The target was an Imm50 family immunity protein from Streptomyces: MNGSDWASILGESRFLGELYAGGSPAPEQCELFYVHLDERGDSATLGFETRVLPAAPRPEWREKPYNRFEFYVLLGGLTGFVADGWGSSEAASFDVSVVSDKEIAVRLGSGQGGMRFRASSIRVARTRVYLAAQAP

The starting design was a 68-residue minibinder: PELLYRRLVWLKYKGKNYFIIILNFEEFQIVLIYDENGKVTGYIVPKEDKIKAEDAEEVVDAVKKYLN

Folding the sequences together gives this model.
Amino acid sequence: MNGSDWASILGESRFLGELYAGGSPAPEQCELFYVHLDERGDSATLGFETRVLPAAPRPEWREKPYNRFEFYVLLGGLTGFVADGWGSSEAASFDVSVVSDKEIAVRLGSGQGGMRFRASSIRVARTRVYLAAQAP
Amino acid sequence: PELLYRRLVWLKYKGKNYFIIILNFEEFQIVLIYDENGKVTGYIVPKEDKIKAEDAEEVVDAVKKYLN
């Protein structure tokens, strides 16, 4: 029943809020291209790419052209991990919801499967811009 | 040798999905790269020539970039 907290979390100034002038790209504007699970630290790293570029880019990014923005969502303290059918289809939805002060529910879904878990921490890291090839 | 822990990676690269299993032992690491059909398409192993499936070299190089 609870909706996504994606915008409120990623729109924080310490995450994407300053780059997007008080907001973030919507979940449907982001492509998940990378999921890394590390058994040692009970952690997950989700890599996203978007064509919705930062409204307030860092000065060093203005020196060269770019058409993509890439960021990673780092989730720690994972519990309750379940995956069913992941990897054979494109992820169609993302849901990140605050359950409590120390518990975040994450769901990555497709029509034929998905991935879900709980995490006790979340942050954004490793932001960068780059120029991807485009058809003329 | 004793397996200490695993890392699991899903990567979308050039429109295709890959599953990567990283097996960490005390002194070395083994990386297995599977395509969408569950077929092994690449390996990274210690002290041995890589065993490569057709078209695997580019994918192995891409995976190495993300496993730094």
């Amino acid at each position: 029943m609870n909706g996504s907290d994606w915008a409120s979390i990623l729109g924080e100034s310490r995450f994407l809020g300053e780059l997007y002038a008080g907001g973030s790209p919507a979940p449907e504007q982001c492509e998940l291209f990378y999921v890394h699970l590390d058994e040692r630290g009970d952690s997950a790293t989700l890599g996203f790419e978007t064509r919705v570029l930062p409204a307030a880019p860092r000065p060093e990014w203005r020196e060269k052209p770019y058409n993509r923005f890439e960021f990673y969502v780092l989730l720690g303290g994972l519990t309750g991990f379940v995956a069913d059918g992941w990897g054979s289809s494109e992820a169609a939805s993302f849901d990140v919801s605050v359950v409590s002060d120390k518990e975040i529910a994450v769901r990555l879904g497709s029509g034929q499967g998905g991935m879900r878990f709980r995490a006790s921490s979340i942050r954004v890291a490793r932001t960068r811009v780059y120029l991807a090839a485009q058809a003329p | 040798p004793e397996l200490l822990y695993r890392r699991l990676v899903w990567l979308k690269y050039k429109g295709k999905n890959y599953f990567i299993i990283i097996l960490n032992f005390e002194e070395f690491q083994i990386v297995l790269i599977y395509d969408e059909n569950g077929k092994v398409t690449g390996y990274i192993v210690p002290k041995e020539d890589k065993i490569k499936a057709e078209d695997a070299e580019e994918v192995v190089d891409a995976v190495k970039k993300y496993l730094n």

The site centred on a target strand running from Glu31 to Asp38. The binder's first strand paired with it, with backbone hydrogen bonds from binder Arg6, Leu8, Trp10 and Lys12 to target Glu39, Leu37, Val35 and Phe33, respectively. Here the target presented the rings of Phe33, Tyr34 and His36 between charged residues at either end, with Trp86 nearby.

All structures and outcomes described here were computational predictions, untested by experiment. Each variant was made from the best design up to that point, the parent sequence, and compared with it.

## Variant 1: N17L

The N17L variant ranked about the same as the starting design and was not kept. Asn17, on the binder's second strand, had formed a hydrogen bond to the backbone of target Gly87. Leucine rested against that glycine instead, while binder Phe19 lost touch with it. The hydrogen bond appeared dispensable.

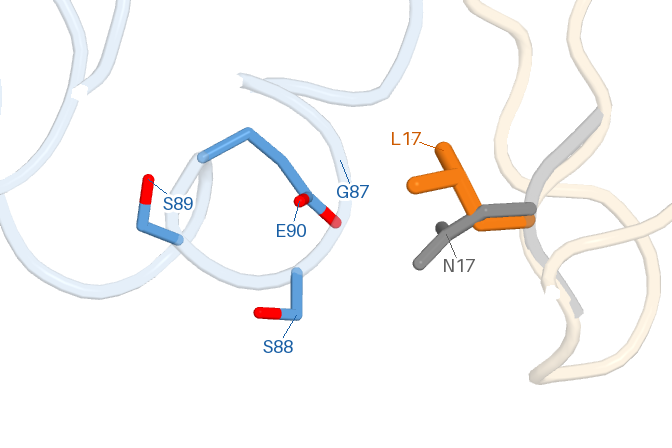
N17L, with the old side chain in gray, the new one in orange, and target Gly87, Ser88, Ser89 and Glu90 in blue. In every panel, a dashed line is a polar contact in that particular model; the text follows the consensus of the predictions, so the two can differ.

## Variant 2: V9I and F19L

Together, V9I and F19L ranked better, and the variant became the parent sequence. In the binder's first strand, Ile9 lay against target Tyr34 and His36, as valine had. On the second strand, Leu19 gave up phenylalanine's contacts with target Trp86 and Gly87. Elsewhere, binder Tyr66 left the target, while binder Leu11, Asp55 and Ala56 engaged target Phe33, Arg126 and Tyr72, respectively. This redistribution may have explained the gain, but the variant did not separate the two mutations.

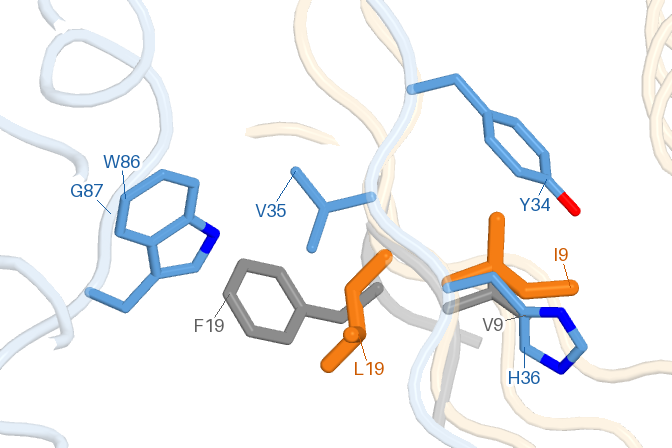
V9I and F19L, with target Tyr34, His36, Trp86 and Gly87.

## Variant 3: R7E

R7E was predicted to bind better and was carried forward. Arginine at this first-strand position had only leaned on target His36. Glutamate added a hydrogen bond to it, although this brought like charges together at target Asp38, and binder Glu57 lost a salt bridge to target Arg128. A carboxylate is a good acceptor for a histidine NH, and that pairing plausibly outweighed the costs.

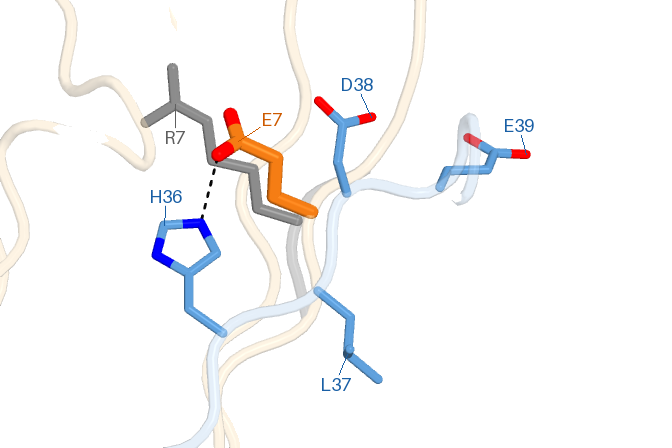
R7E beside target His36 and Asp38.

## Variant 4: E54K

E54K left the ranking essentially unchanged, so the parent sequence stood. Glu54, in a binder loop, had made a backbone hydrogen bond to target Arg126, whereas lysine found no lasting partner. Tolerance of a charge reversal suggested that this side chain contributed little.

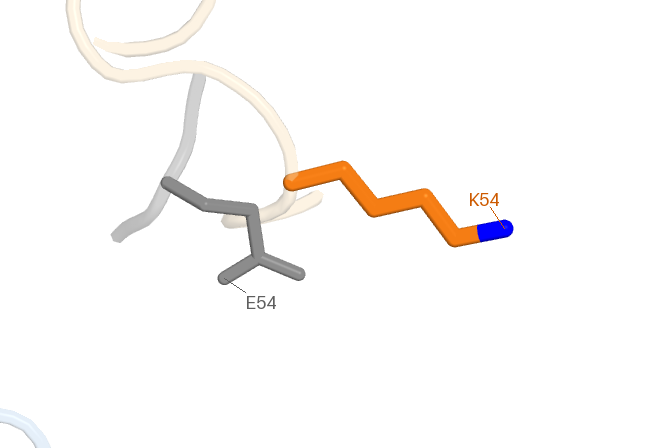
E54K on the binder, with no target residue near enough to be drawn.

## Variant 5: I9V

The reversion I9V ranked level with the parent sequence, which kept Ile9. Both β-branched side chains covered target Tyr34 and His36, and isoleucine's extra carbon seemed to add little. By inference, F19L was the likelier source of the gain in variant 2.

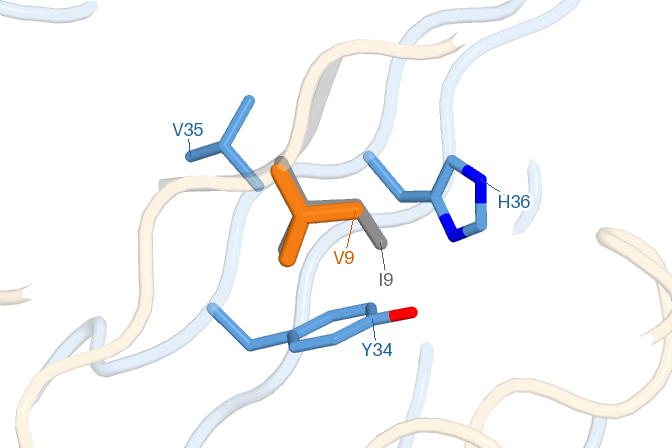
I9V beside target Tyr34, Val35 and His36.

## Variant 6: E7Y

With E7Y the design ranked worse, and glutamate was retained. Tyrosine still touched target His36 but made no hydrogen bond to it, and neighbouring binder Arg6 lost its backbone hydrogen bonds to target Glu39. The bulky ring may have both removed a useful polar contact and loosened the end of the strand pairing.

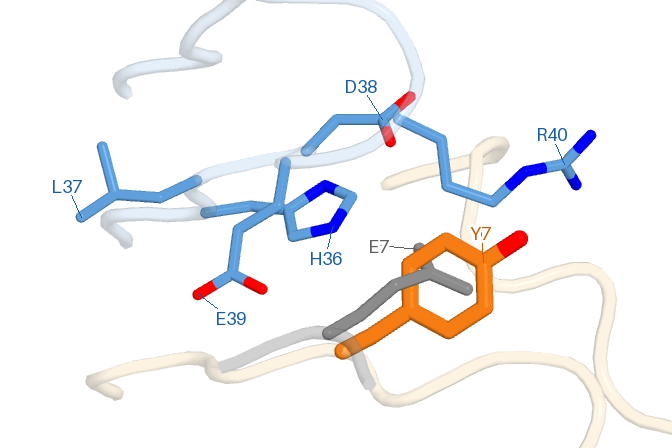
E7Y, with the target segment from His36 to Arg40.

## Variant 7: R6K and E54K

Combining R6K with E54K made no appreciable difference to predicted binding, and neither was adopted. Binder Lys6 kept the backbone hydrogen bonds and packing with target Glu39 but lacked arginine's salt bridge. Binder Lys54 again had no stable contact. The salt bridge thus seemed unnecessary, at least while position 6 remained long and positively charged.

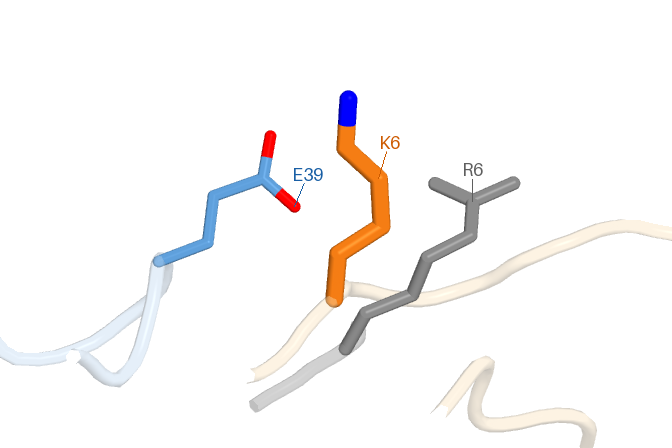
R6K next to target Glu39.

## Variant 8: R6F and L11F

The pair R6F and L11F ranked far worse and was discarded. Binder Phe6 preserved the backbone bonds to target Glu39 but offered that acid no countercharge. Further along the strand, binder Leu11 had sat against target Phe33, whereas Phe11 only grazed Phe33 and Tyr34. Binder Glu57 also lost its packing against target Tyr72 and Arg128. Either new ring, or both, could have been responsible.

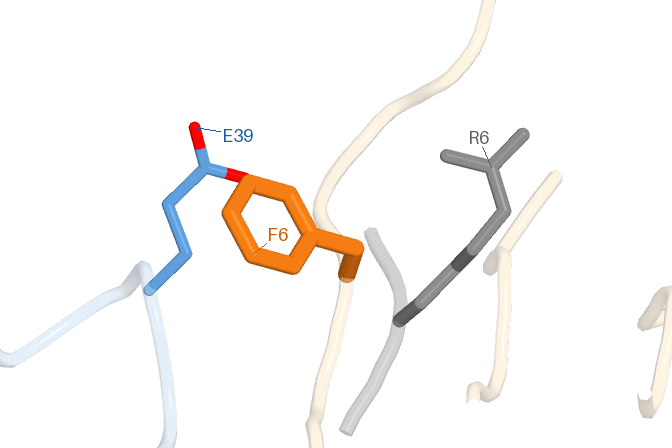
R6F next to target Glu39.

## Variant 9: D55M and E57R

The variant carrying D55M and E57R ranked better and became the new parent sequence. Asp55 in the binder's loop and Glu57 in its helix had each formed a salt bridge with target Arg126. Both bridges disappeared, Met55 settled against target Tyr72 and Arg126, and Arg57 lay near the like charge of target Arg128. Binder Ala53 and Ala56 gained backbone hydrogen bonds to target Tyr34 and Tyr72, respectively.

Flexible, nonpolar methionine suits an aromatic ring and the aliphatic stem of an arginine, so a better-seated loop was a reasonable explanation. The credit nevertheless belonged to the pair.

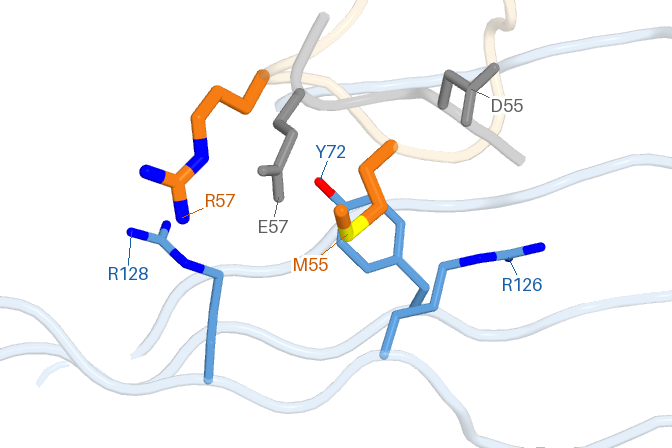
D55M and E57R near target Tyr72, Arg126 and Arg128, with the old binder superimposed on the new pose.

## Variant 10: R6Y and A56F

Predicted binding was far worse with R6Y and A56F, and both were dropped. Binder Tyr6 kept the backbone bonds to target Glu39 without the salt bridge. In the binder's helix, Ala56 had nestled against target Phe33 and Tyr34. Phenylalanine instead reached target Thr45, Tyr72, Leu74, Ala125 and Arg126, and the backbone hydrogen bonds from binder positions 53 and 56 were lost. The large ring may have unseated the loop, although its effect was not separated from that of R6Y.

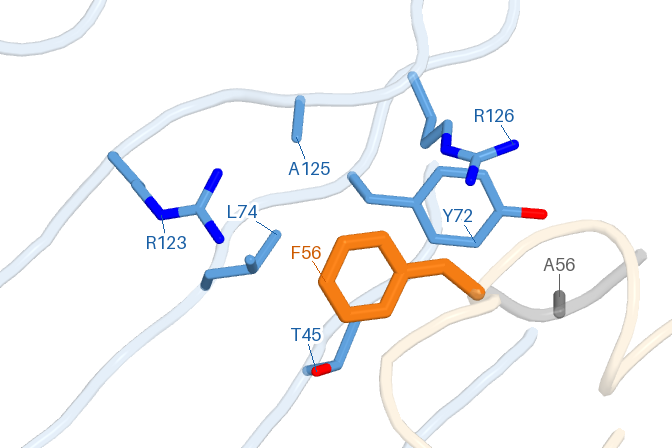
A56F among target Thr45, Tyr72, Leu74 and Arg126, with the old binder superimposed on the new pose.

## Variant 11: W10T and R57A

W10T with R57A ranked on a par with the parent sequence, which was retained. Binder Trp10 had spread over target Leu32 through Val35, Trp86 and Ala91. Threonine kept just the Trp86 contact and the backbone pairing with Val35. Binder Ala57 removed the like charge near target Arg128 and only brushed Tyr72. The contacts did not explain why so much packing could be spared, unless the two mutations offset each other.

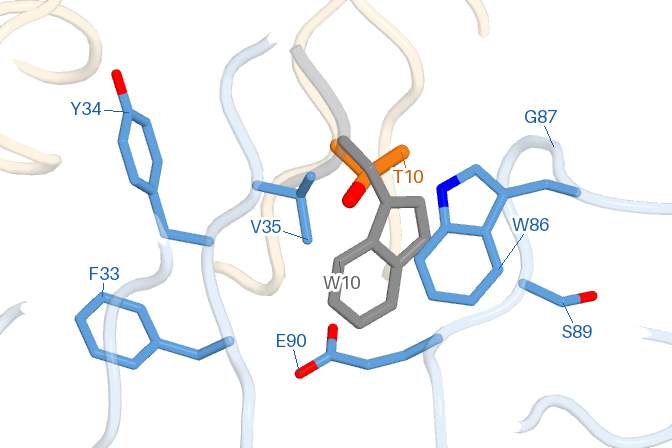
W10T, with target Phe33, Tyr34, Val35 and Trp86.

## Variant 12: L8I and L11Q

A variant with L8I and L11Q, both in the first strand, was predicted to bind far worse and was set aside. Binder Ile8 maintained leucine's contacts with target Leu37 and added Phe81, while Gln11 pressed on target Tyr34, which leucine had only skimmed. However, binder Ala53 lost its hold on target Tyr34 and His36, and Met55 left target Tyr72. One or both strand mutations apparently disturbed the loop.

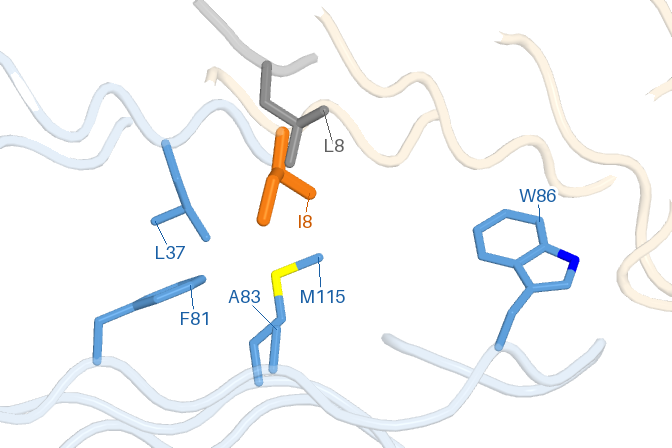
L8I among target Leu37, Phe81, Trp86 and Met115.

## Variant 13: E7K and R57K

E7K and R57K together ranked far worse and were not carried forward. The binder could not be placed reliably on the target, so its new contacts were unknown. Lysine cannot accept a hydrogen bond as binder Glu7 presumably did from target His36. That made E7K a likelier cause than the conservative helix mutation, though an unproven one.

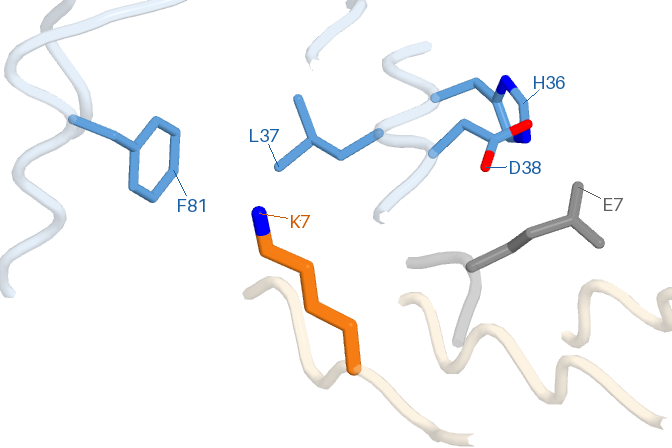
E7K near target His36 and Asp38, with the variant superimposed on the earlier design's pose.

## Variant 14: L11M

On its own, L11M ranked worse, and leucine stayed. Binder Leu11 had lightly touched target Phe33 and Tyr34, whereas methionine lay against Tyr34. The contacts offered no clear reason for the decline, but as with Gln11, closer contact with that ring accompanied a poorer outcome.

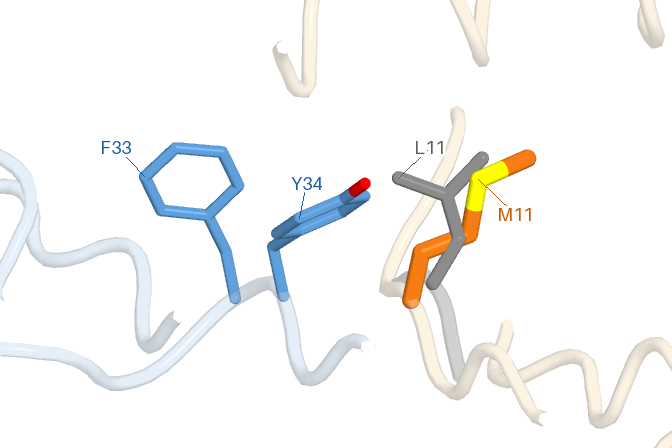
L11M beside target Phe33 and Tyr34.

## Variant 15: R57N

The R57N variant was predicted to bind about as well as the parent sequence and did not replace it. Asparagine removed the positive charge beside target Arg128 and scarcely touched that residue. Elsewhere, binder Tyr5 lost its hydrogen bond to target Arg40 and met Asp38. Since binder Arg57 was dispensable, the gain in variant 9 probably came from introducing Met55, removing the acids, or both.

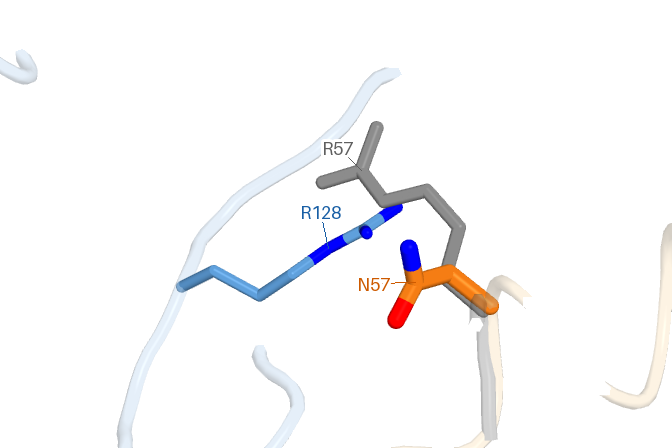
R57N next to target Arg128.

## Variant 16: E7I and R57Q

With E7I and R57Q, the design ranked far worse, leaving the parent sequence in place. Binder Ile7 touched target His36 and Asp38 without a hydrogen bond, and Gln57 made no persistent contact. Binder Ala53 again parted from target Tyr34 and His36, as did Met55 from target Tyr72. Because position 57 had tolerated asparagine, the loss of Glu7 was the more probable cause.

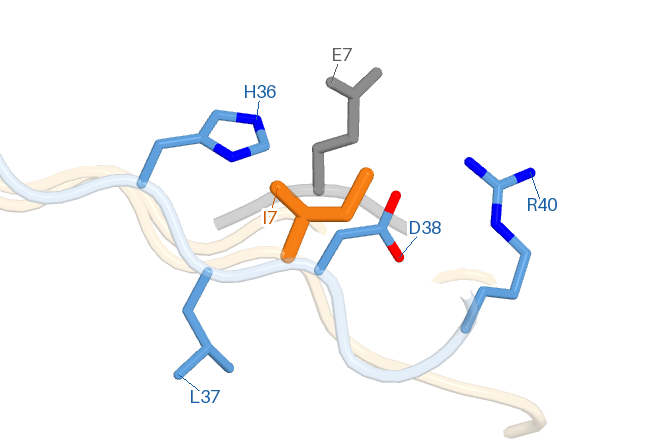
E7I, with target His36, Leu37, Asp38 and Arg40.

## Variant 17: L8T and I9W

L8T combined with I9W gave far worse predicted binding, and neither was kept. Binder Thr8 preserved the backbone pairing with target Leu37 but lost leucine's packing there. Binder Trp9 still covered target Tyr34 and His36, yet binder Ala53 and Met55 lost contact with target His36 and Tyr72, respectively. Reduced hydrophobic contact at position 8, crowding at position 9, or both may have been responsible.

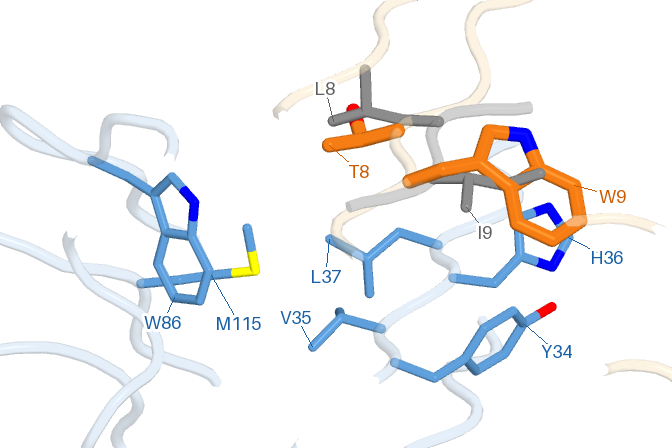
L8T and I9W, with target Tyr34, His36, Leu37 and Trp86.

## The final design

The best design overall was variant 9, which carried R7E, V9I, F19L, D55M and E57R. It ranked far better than the starting design, and its interface was predicted with confidence.

Its sequence was: PELLYRELIWLKYKGKNYLIIILNFEEFQIVLIYDENGKVTGYIVPKEDKIKAEMAREVVDAVKKYLN

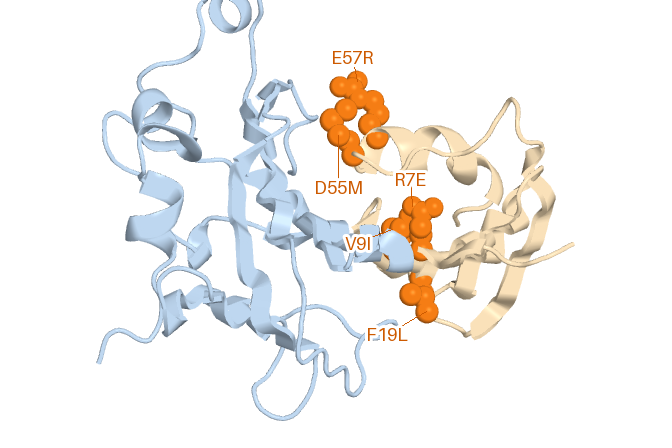
The whole final complex, with the target in pale blue, the binder in pale orange and the side chains that differ from the start as orange spheres.

## What the target preferred

The predictions favored a binder strand paired with the target backbone through binder positions 6, 8, 10 and 12, supported by a loop and helix seated against target Tyr34, Tyr72 and Arg126.

The clearest side-chain preference was for glutamate at binder position 7, hydrogen bonded to target His36. Around it, the best-ranked designs had arginine or lysine at 6, leucine at 8 and 11, and valine or isoleucine at 9. Binder Lys12, never varied, formed a salt bridge with target Glu31. Leucine at binder position 19, methionine at 55 and a small alanine at 56 also appeared favorable, on the evidence of paired mutations. Positions 17, 54 and 57 tolerated substitution, as did 10 when changed along with 57.

The predictions disfavored tyrosine at binder position 7 and methionine at 11. Less certainly, because the mutations came in pairs, they argued against lysine or isoleucine at 7, β-branched residues at 8, glutamine at 11, and aromatic rings at 6, 9, 11 or 56. Added packing did not rescue any variant in which binder Ala53 and Met55 lost contacts with the target.